Side-chain changes in a minibinder against a Dps family protein

Target, a DNA-binding ferritin-like protein (Dps family) from Microbacteriaceae: MTLTLRQPFSLVVMNTSLSWIERLVGSLDDKKQYRDYRARVSGLPADYRATADALERYLTHVGPTSDSATLLALLTDSVETLERGVERGDTVAAVVGDDPTVFADDLLARHPGESWLDGWIGTERRRLADAVRAATAGGAR

Starting binder, 86 residues: MTLAEKAEKQFYEVFDDGDYGPAFVILALRNLIKFLEKLEENGDRDEEKIEAAEVLARLIEENFPNLDEDERADLERIKEKLSRLQ

Predicted structure:
């Protein structure tokens, strides 16, 4: 197979090998954004901090696949929403509601991207189909 | 610098002080899986990127020995895919 890449002129000027690497492991800007986000979490009252930590775990494991920019936007939106609750004098329950997964899923809906879970399900479905195909092809005499 | 050398340099610049939470290790593992799956689907042998992926997987394993069960499974999946591409 011959790959013919038609890149925009501006992308040809940029170092595409570094861009590919940064997509895999993140950039120094991503590191700075995450540190800034964690500092905001640390400034929350204790019950809000525990909530932010639980949300981070959920959003990381359920939310965006491999896109650090989307994950950072989600985390930033999350902590900003919690900060607004603190400013209003709301309880955590008033901010995140009775079912915090509904709150988290609303955050995800505001930041469209491929869910890791949906991508993983798709991968496992393909794996099953391939395995059965291989097994029945080997059985065909 | 080879792509693998650039990847190693970037890894250490991003992860040098351990301040990155597990979120970015998780994303790196997921990105490696997506990349390797795409290579498998296309039947393509981008040797330079495969070598870089090998280096990154090794660096994650060496520098993050306390991965939880899910992340460990992802790392093993990456190693399995890499072995099939070589």
């Amino acid at each position: 197979m011959t790959l013919t890449l038609r890149q925009p002129f501006s992308l040809v000027v940029m170092n595409t090998s570094l861009s590919w690497i940064e997509r895999l492991v993140g950039s120094l800007d991503d590191k700075k954004q995450y540190r800034d986000y964690r500092a905001r979490v640390s400034g929350l009252p204790a019950d809000y901090r525990a909530t932010a930590d639980a949300l981070e775990r959920y959003l990381t494991h359920v939310g965006p696949t491999s896109d650090s920019a989307t994950l950072l936007a989600l985390l930033t939106d999350s902590v900003e929403t919690l900060e607004r609750g603190v400013e209003r004098g709301d309880t955590v329950a008033a901010v995140v509601g009775d079912d915090p997964t509904v709150f988290a899923d609303d955050l995800l809906a505001r930041h469209p991207g491929e869910s890791w879970l949906d991508g993983w399900i798709g991968t496992e479905r393909r794996r099953l189909a391939d395995a059965v195909r291989a097994a029945t092809a080997g059985g065909a005499r | 610098m080879t792509l693998a050398e650039k990847a190693e340099k970037q890894f250490y610049e991003v992860f040098d002080d351990g301040d990155y939470g597990p979120a970015f290790v998780i994303l790196a593992l997921r990105n490696l899986i997506k990349f390797l799956e795409k290579l498998e689907e296309n039947g393509d042998r981008d040797e330079e990127k495969i070598e870089a992926a090998e280096v990154l997987a090794r660096l994650i394993e060496e520098n993050f020995p306390n991965l939880d069960e899910d992340e460990r499974a992802d790392l093993e999946r990456i190693k399995e895919k890499l072995s099939r591409l070589q």

The site on the target is mostly helical. It takes in Trp20, Ile21, Leu24 and Val25, a short loop leading to Lys31, Tyr34 and Arg35, the stretch from Thr60 to Leu72, and Trp116 and Trp120. The binder meets it mainly with helices 1 and 2 and the loop between them. All structures and outcomes here are a model's predictions, plausible but unchecked by experiment.

The first mutant has glutamate in place of Ile26 and histidine in place of Asn31. The predicted verdict on binding: worsened. Ile26 rests against the target's Thr60 and His61, while glutamate only grazes Thr60. His31 keeps the asparagine's backbone hydrogen bonds and reaches the target's Asp67, but loses the bond to the Ser66 side chain. Trading a nonpolar contact for a charge may be the cost, though either change could be responsible.

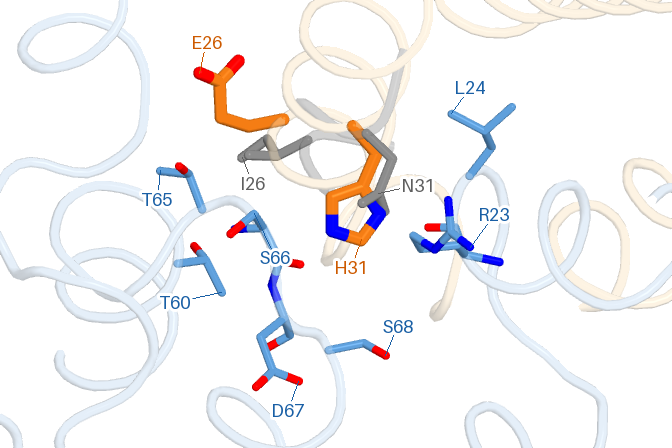
Binder changes Asn31 to histidine and Ile26 to glutamate near target Arg23, Leu24, Thr60 and Ser66, with old side chains gray, new ones orange and target residues blue. Only one of the repeated predictions is pictured each time, with dashes for its possible hydrogen bonds; only those that persist from model to model count as bonds in the text.

With methionine in place of Leu3 and serine in place of Val14, the complex shows greatly impaired predicted binding. No reliable bound structure emerges, so only the old contacts offer clues. Leu3 covers the target's Trp20 and Ile21, and Val14 lies against its Ser27, with a backbone hydrogen bond to its Lys31. A more flexible chain and a small polar one may hold these spots less well.

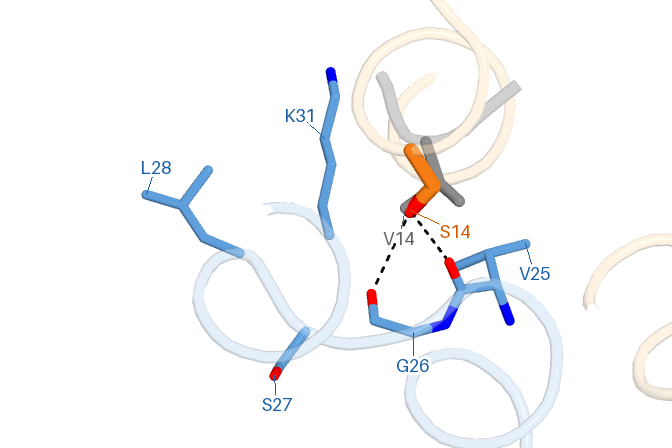
Serine in place of binder Val14, near target Gly26, Ser27 and Lys31.

Predicted binding for the mutant with arginine in place of Lys6, alanine in place of Val14, methionine in place of Phe15 and serine in place of Asn42 seems far weaker than for the best design so far. Again the binder cannot be placed with confidence. Lys6 and Phe15 only brush the target and Asn42 has no lasting contact, which makes the shrinking of Val14 a suspect, though an unproven one.

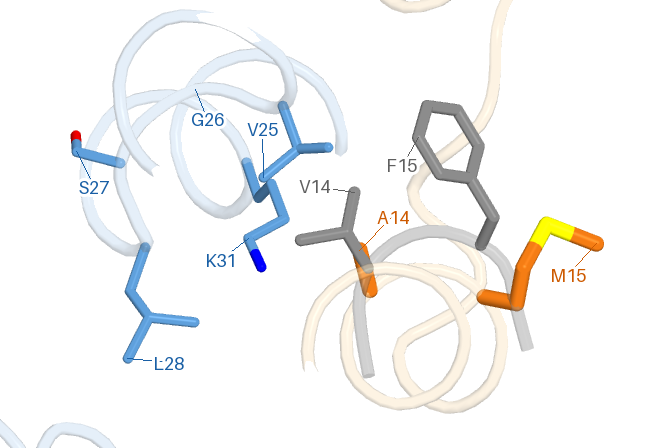
Alanine in place of binder Val14 and methionine in place of Phe15, near target Val25, Ser27 and Lys31.

The next mutant has histidine in place of Tyr20 and methionine in place of Ala23. The predicted verdict on binding: improved. Ala23, in helix 2, touches the target's Thr60, whereas methionine extends to its Tyr34, Leu71 and Leu72. His20 gives up most of the tyrosine's contact with target Lys31 and Tyr34, and the binder's Phe24 moves from target Ser68 and Leu72 toward Asp30 and Lys31. A long, flexible side chain filling a hydrophobic patch is the likeliest explanation, although the changes are not tested apart. Both are carried forward.

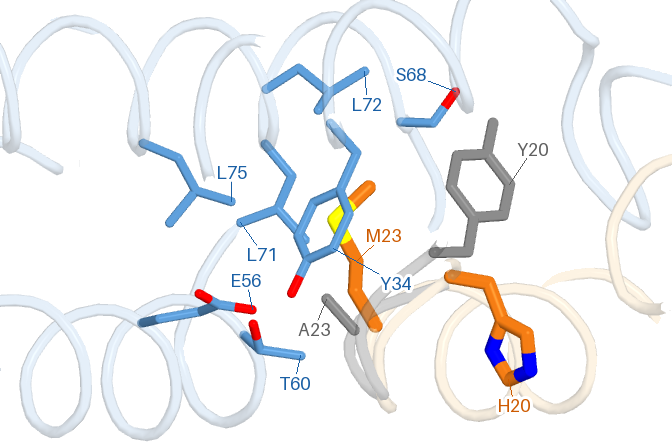
Methionine in place of binder Ala23 and histidine in place of Tyr20, near target Tyr34, Leu71 and Leu72.

With alanine in place of Leu3, methionine in place of Asp19, asparagine in place of Lys34 and tyrosine in place of Ala52, the complex shows greatly impaired predicted binding. Ala3 lets go of the target's Trp20 and Ile21, Met19 only skims its Arg35, and Asn34 loses the lysine's hydrogen bond to target Ser66 and salt bridge to Glu114. Tyr52 adds contacts around the target's Leu24, but the binder shifts and its Gln10 leaves target Ile21 and Val25. The new bulk may be displacing a helix already loosened at position 3.

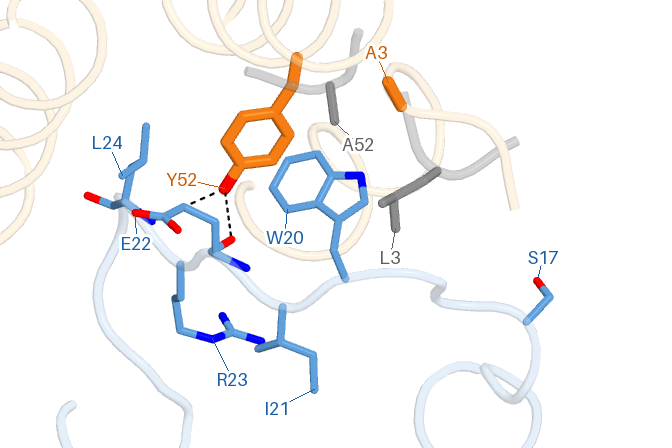
Tyrosine in place of binder Ala52 and alanine in place of Leu3, near target Trp20, Ile21 and Leu24.

Predicted binding for the mutant with isoleucine in place of Glu13 and isoleucine in place of Met23 seems weaker than for the best design so far. Ile13 keeps the backbone bond to the target's Lys31 and adds contact with its Leu28. Ile23 touches target Tyr34 and Thr60 but falls short of Leu71 and Leu72, as alanine does. This suggests that position 23 needs reach as well as hydrophobicity.

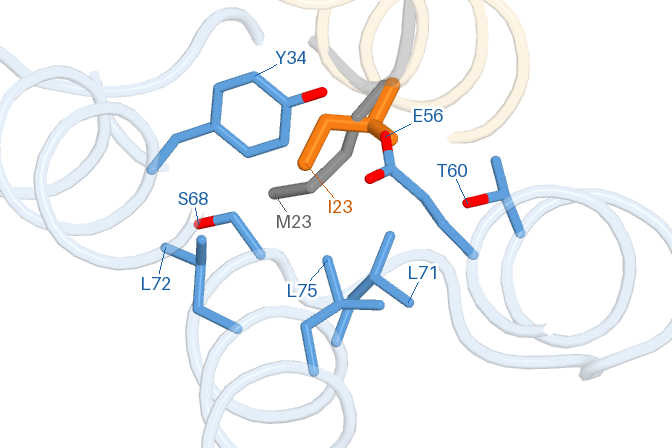
Isoleucine in place of binder Met23, near target Tyr34, Thr60, Leu71 and Leu72.

Another mutant has glycine in place of Asp68 and alanine in place of Asp70. The predicted verdict on binding: steady. Asp68 only grazes the target's His61, and neither Asp70 nor the replacements make lasting contact. The binder's Glu71 gains a hydrogen bond to that histidine without evident benefit. These acids seem to contribute little here, and the changes are not kept.

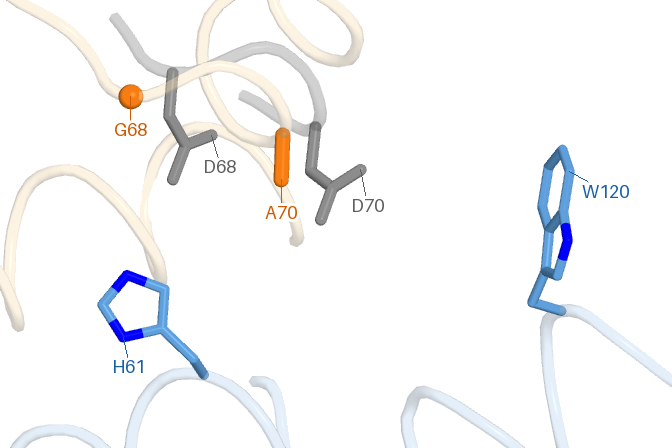
Glycine in place of binder Asp68 and alanine in place of Asp70, near target His61 and Trp120.

With leucine in place of Ala28, leucine in place of Phe35, aspartate in place of Glu37 and tyrosine in place of Asp70, the complex shows improved predicted binding. Ala28 touches the target's Val25, and leucine covers both Leu24 and Val25. Tyr70, in helix 4, brings a ring against the target's His61. Leu35 stays on target Trp20 as phenylalanine does, and position 37 remains out of contact. Added nonpolar burial at 28 and 70 is a reasonable explanation, but no single change can be credited. All four are carried forward.

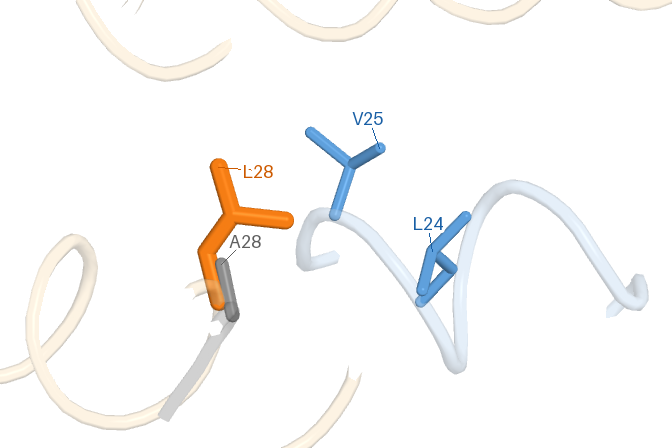
Leucine in place of binder Ala28, near target Leu24 and Val25.

Predicted binding for the mutant with isoleucine in place of Val14 and asparagine in place of Leu27 seems weaker than for the best design so far. Ile14 keeps the valine's contacts and adds the target's Val25. Leu27 sits against target Ser68 and Leu71, which asparagine hardly reaches, and the binder's Phe24 loses target Asp30 and Tyr34. A polar amide is probably a poor partner for a leucine side chain.

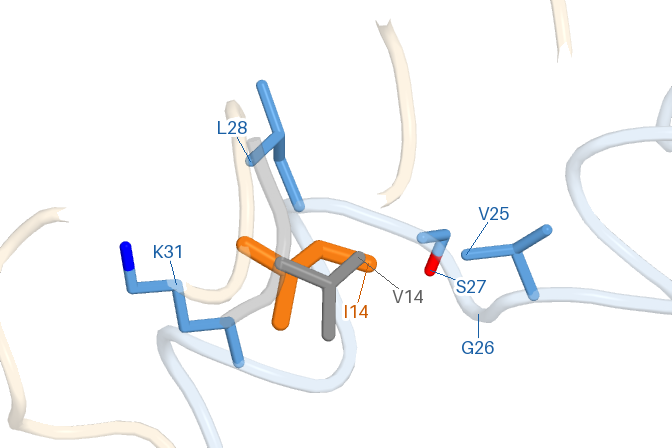
Isoleucine in place of binder Val14, near target Val25, Gly26 and Lys31.

A further mutant has arginine in place of Gln10, leucine in place of Phe24, alanine in place of Leu28 and aspartate in place of Tyr70. The predicted verdict on binding: greatly worsened. Arg10 trades a hydrogen bond to the target's Gly26 backbone for a salt bridge with its Glu22, and Asp70 trades target His61 for a salt bridge with Arg57. Leucine at 24 loses most of the ring's contact with target Asp30, Lys31 and Tyr34, and Ala28 withdraws from target Leu24 and Val25. The new charge pairs apparently cannot repay the lost packing.

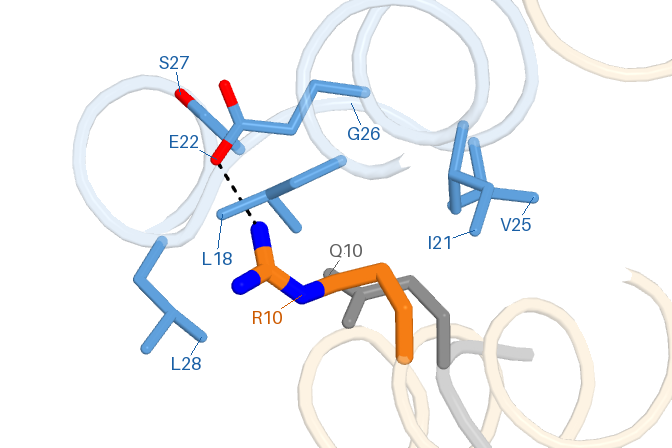
Arginine in place of binder Gln10, near target Ile21, Glu22, Val25 and Gly26.

With alanine in place of Leu3 and lysine in place of Leu32, the complex shows greatly impaired predicted binding. The model finds no dependable arrangement. Leu3 normally lies on the target's Trp20 and Ile21, and Leu32 on its Leu24. Shortening one and charging the other would plausibly weaken the same hydrophobic patch from two sides.

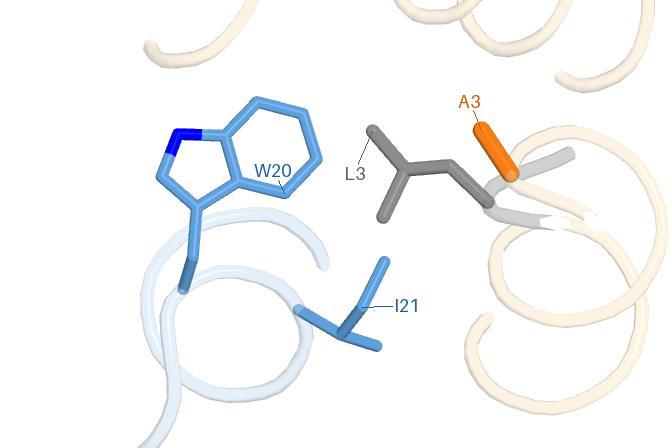
Alanine in place of binder Leu3, with the mutant laid onto the earlier design's pose, near target Trp20 and Ile21.

Predicted binding for the mutant with isoleucine in place of Val14 and glycine in place of Asp17 seems level with the best design so far. Ile14 spreads along the target from Val25 to Leu28. Gly17 loses the salt bridges to target Lys31 and Arg35, but the binder's Asp19 pairs with Arg35 and may compensate. Isoleucine thus looks tolerable at 14, pointing to Asn27 as the likelier liability in the earlier pairing. Neither change is kept.

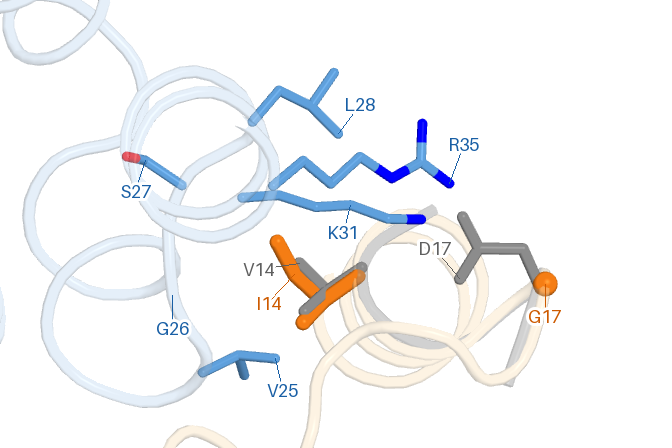
Isoleucine in place of binder Val14 and glycine in place of Asp17, near target residues Val25 to Leu28, Lys31 and Arg35.

The next mutant has tryptophan in place of Asp16 and serine in place of Ile26. The predicted verdict on binding: worsened. Trp16 cannot form the aspartate's salt bridge with the target's Lys31 and only brushes it. Ser26 largely vacates target Thr60 and His61, and the binder's Arg30 and Glu71 lose their hydrogen bonds to that histidine. As with glutamate, a polar residue at 26 appears to leave this surface poorly covered, though the lost salt bridge may matter too.

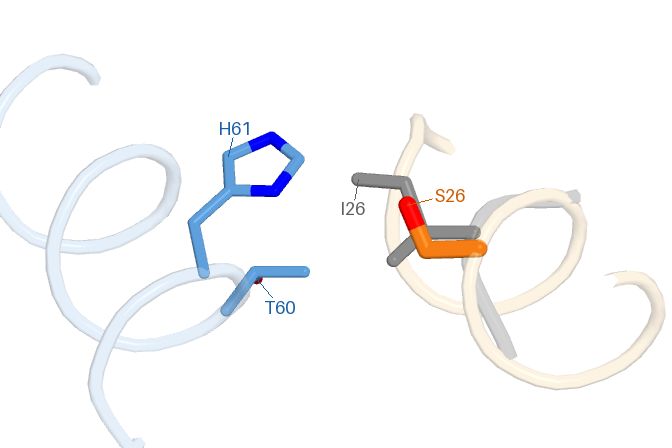
Serine in place of binder Ile26, near target Thr60 and His61.

With phenylalanine in place of Leu3, glutamate in place of Gln10, tyrosine in place of Leu35 and glutamate in place of Asp74, the complex shows greatly impaired predicted binding. Despite its size, Phe3 loses the target's Ile21 and only grazes Trp20. Glu10 keeps target Ile21 but loses Val25 and the bond to the Gly26 backbone, perhaps because a carboxylate cannot donate a hydrogen bond as an amide can. Tyr35 stays on target Trp20, and Glu74 drops faint contacts with Trp116 and Trp120. The loosening of helix 1 seems the likeliest cause.

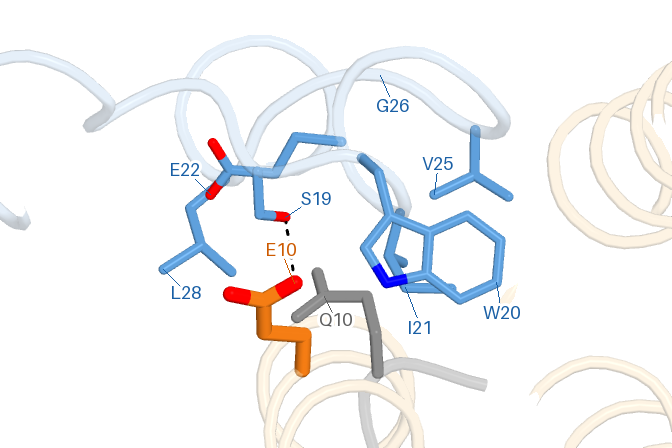
Glutamate in place of binder Gln10, near target Ile21, Val25 and Gly26.

Predicted binding for the mutant with tyrosine in place of Phe24, glutamate in place of Ile33, phenylalanine in place of Leu56 and leucine in place of Tyr70 seems far weaker than for the best design so far. Tyr24 stays on the target's Tyr34 but now meets Asp30 and Lys31 through hydrogen bonds to their backbone. Glu33 loses most of the isoleucine's packing on target Trp116, while Phe56 and Leu70 keep their predecessors' partners. A charge beside the tryptophan may hurt, but the contacts do not fully explain so large a drop.

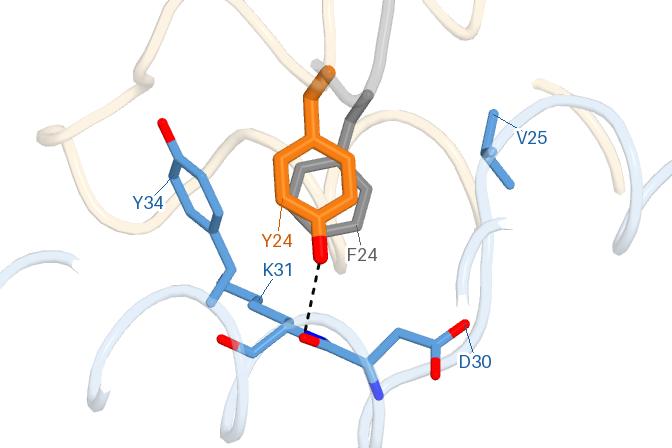
Tyrosine in place of binder Phe24, near target Asp30, Lys31 and Tyr34.

Another mutant has valine in place of Ala7, glutamate in place of Asp16, valine in place of Arg30 and alanine in place of Lys49. The predicted verdict on binding: greatly worsened. No trustworthy complex results. Arg30 normally hydrogen-bonds to the target backbone at Thr60, His61 and Pro64 and lies against Thr65 and Trp116, and valine has neither the length nor the donors for this. That is the obvious suspect, but the changes also affect Lys49 on target Trp20, Asp16 on Lys31, and Ala7 near Ile21 and Val25.

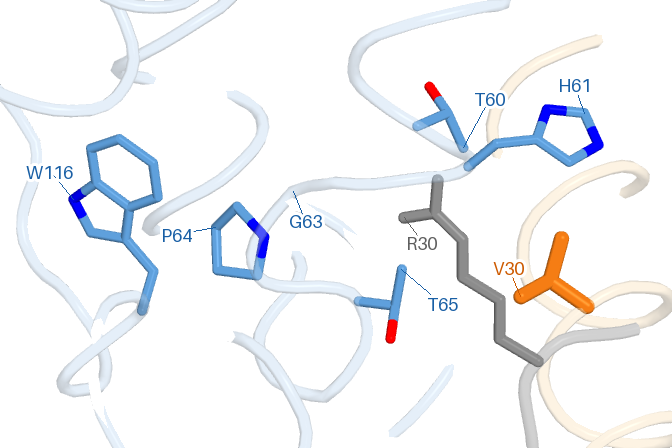
Valine in place of binder Arg30, near target Thr60, His61, Pro64 and Trp116.

The best design overall carries His20, Met23, Leu28, Leu35, Asp37 and Tyr70. It is predicted to bind far better than the starting design, and its interface is modelled with confidence.

Final binder: MTLAEKAEKQFYEVFDDGDHGPMFVILLLRNLIKLLDKLEENGDRDEEKIEAAEVLARLIEENFPNLDEYERADLERIKEKLSRLQ

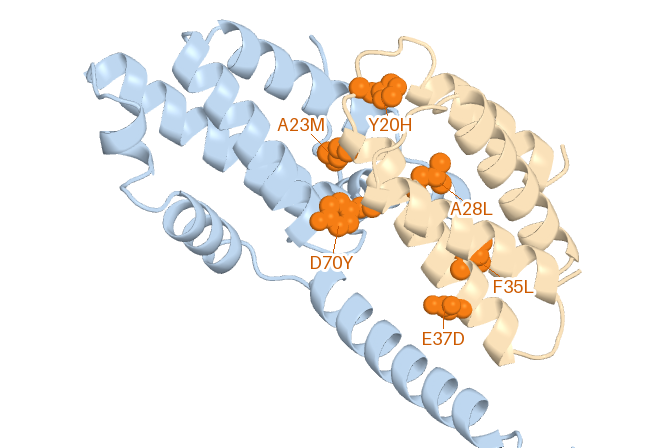
The whole final complex, with the target pale blue, the binder pale orange and side chains that differ from the start as orange spheres.

The predictions favor a binder that covers this target's nonpolar surfaces with well-fitted side chains, although every position here is judged alongside other changes. The target's Trp20, Ile21, Leu24 and Val25 suit leucines at binder positions 3, 28, 32, 35 and 56. Its Tyr34, Leu71 and Leu72 suit a long methionine at 23, flanked by Phe24 and Leu27. Its Thr60 and His61 suit Ile26, with Tyr70 on the histidine, and its Trp116 suits Ile33. Position 14 does well with valine or isoleucine.

The favored polar contacts run from binder Gln10, Arg30 and Asn31 to the target backbone, from Asn31 and Lys34 to target Ser66, and from acids in the binder's first loop to target Lys31 and Arg35, where Asp17 may be dispensable. The predictions argue against replacing Leu3, shrinking positions 14, 23 or 30, putting polar or charged side chains at 26, 27, 32 or 33, and giving up packing for new salt bridges.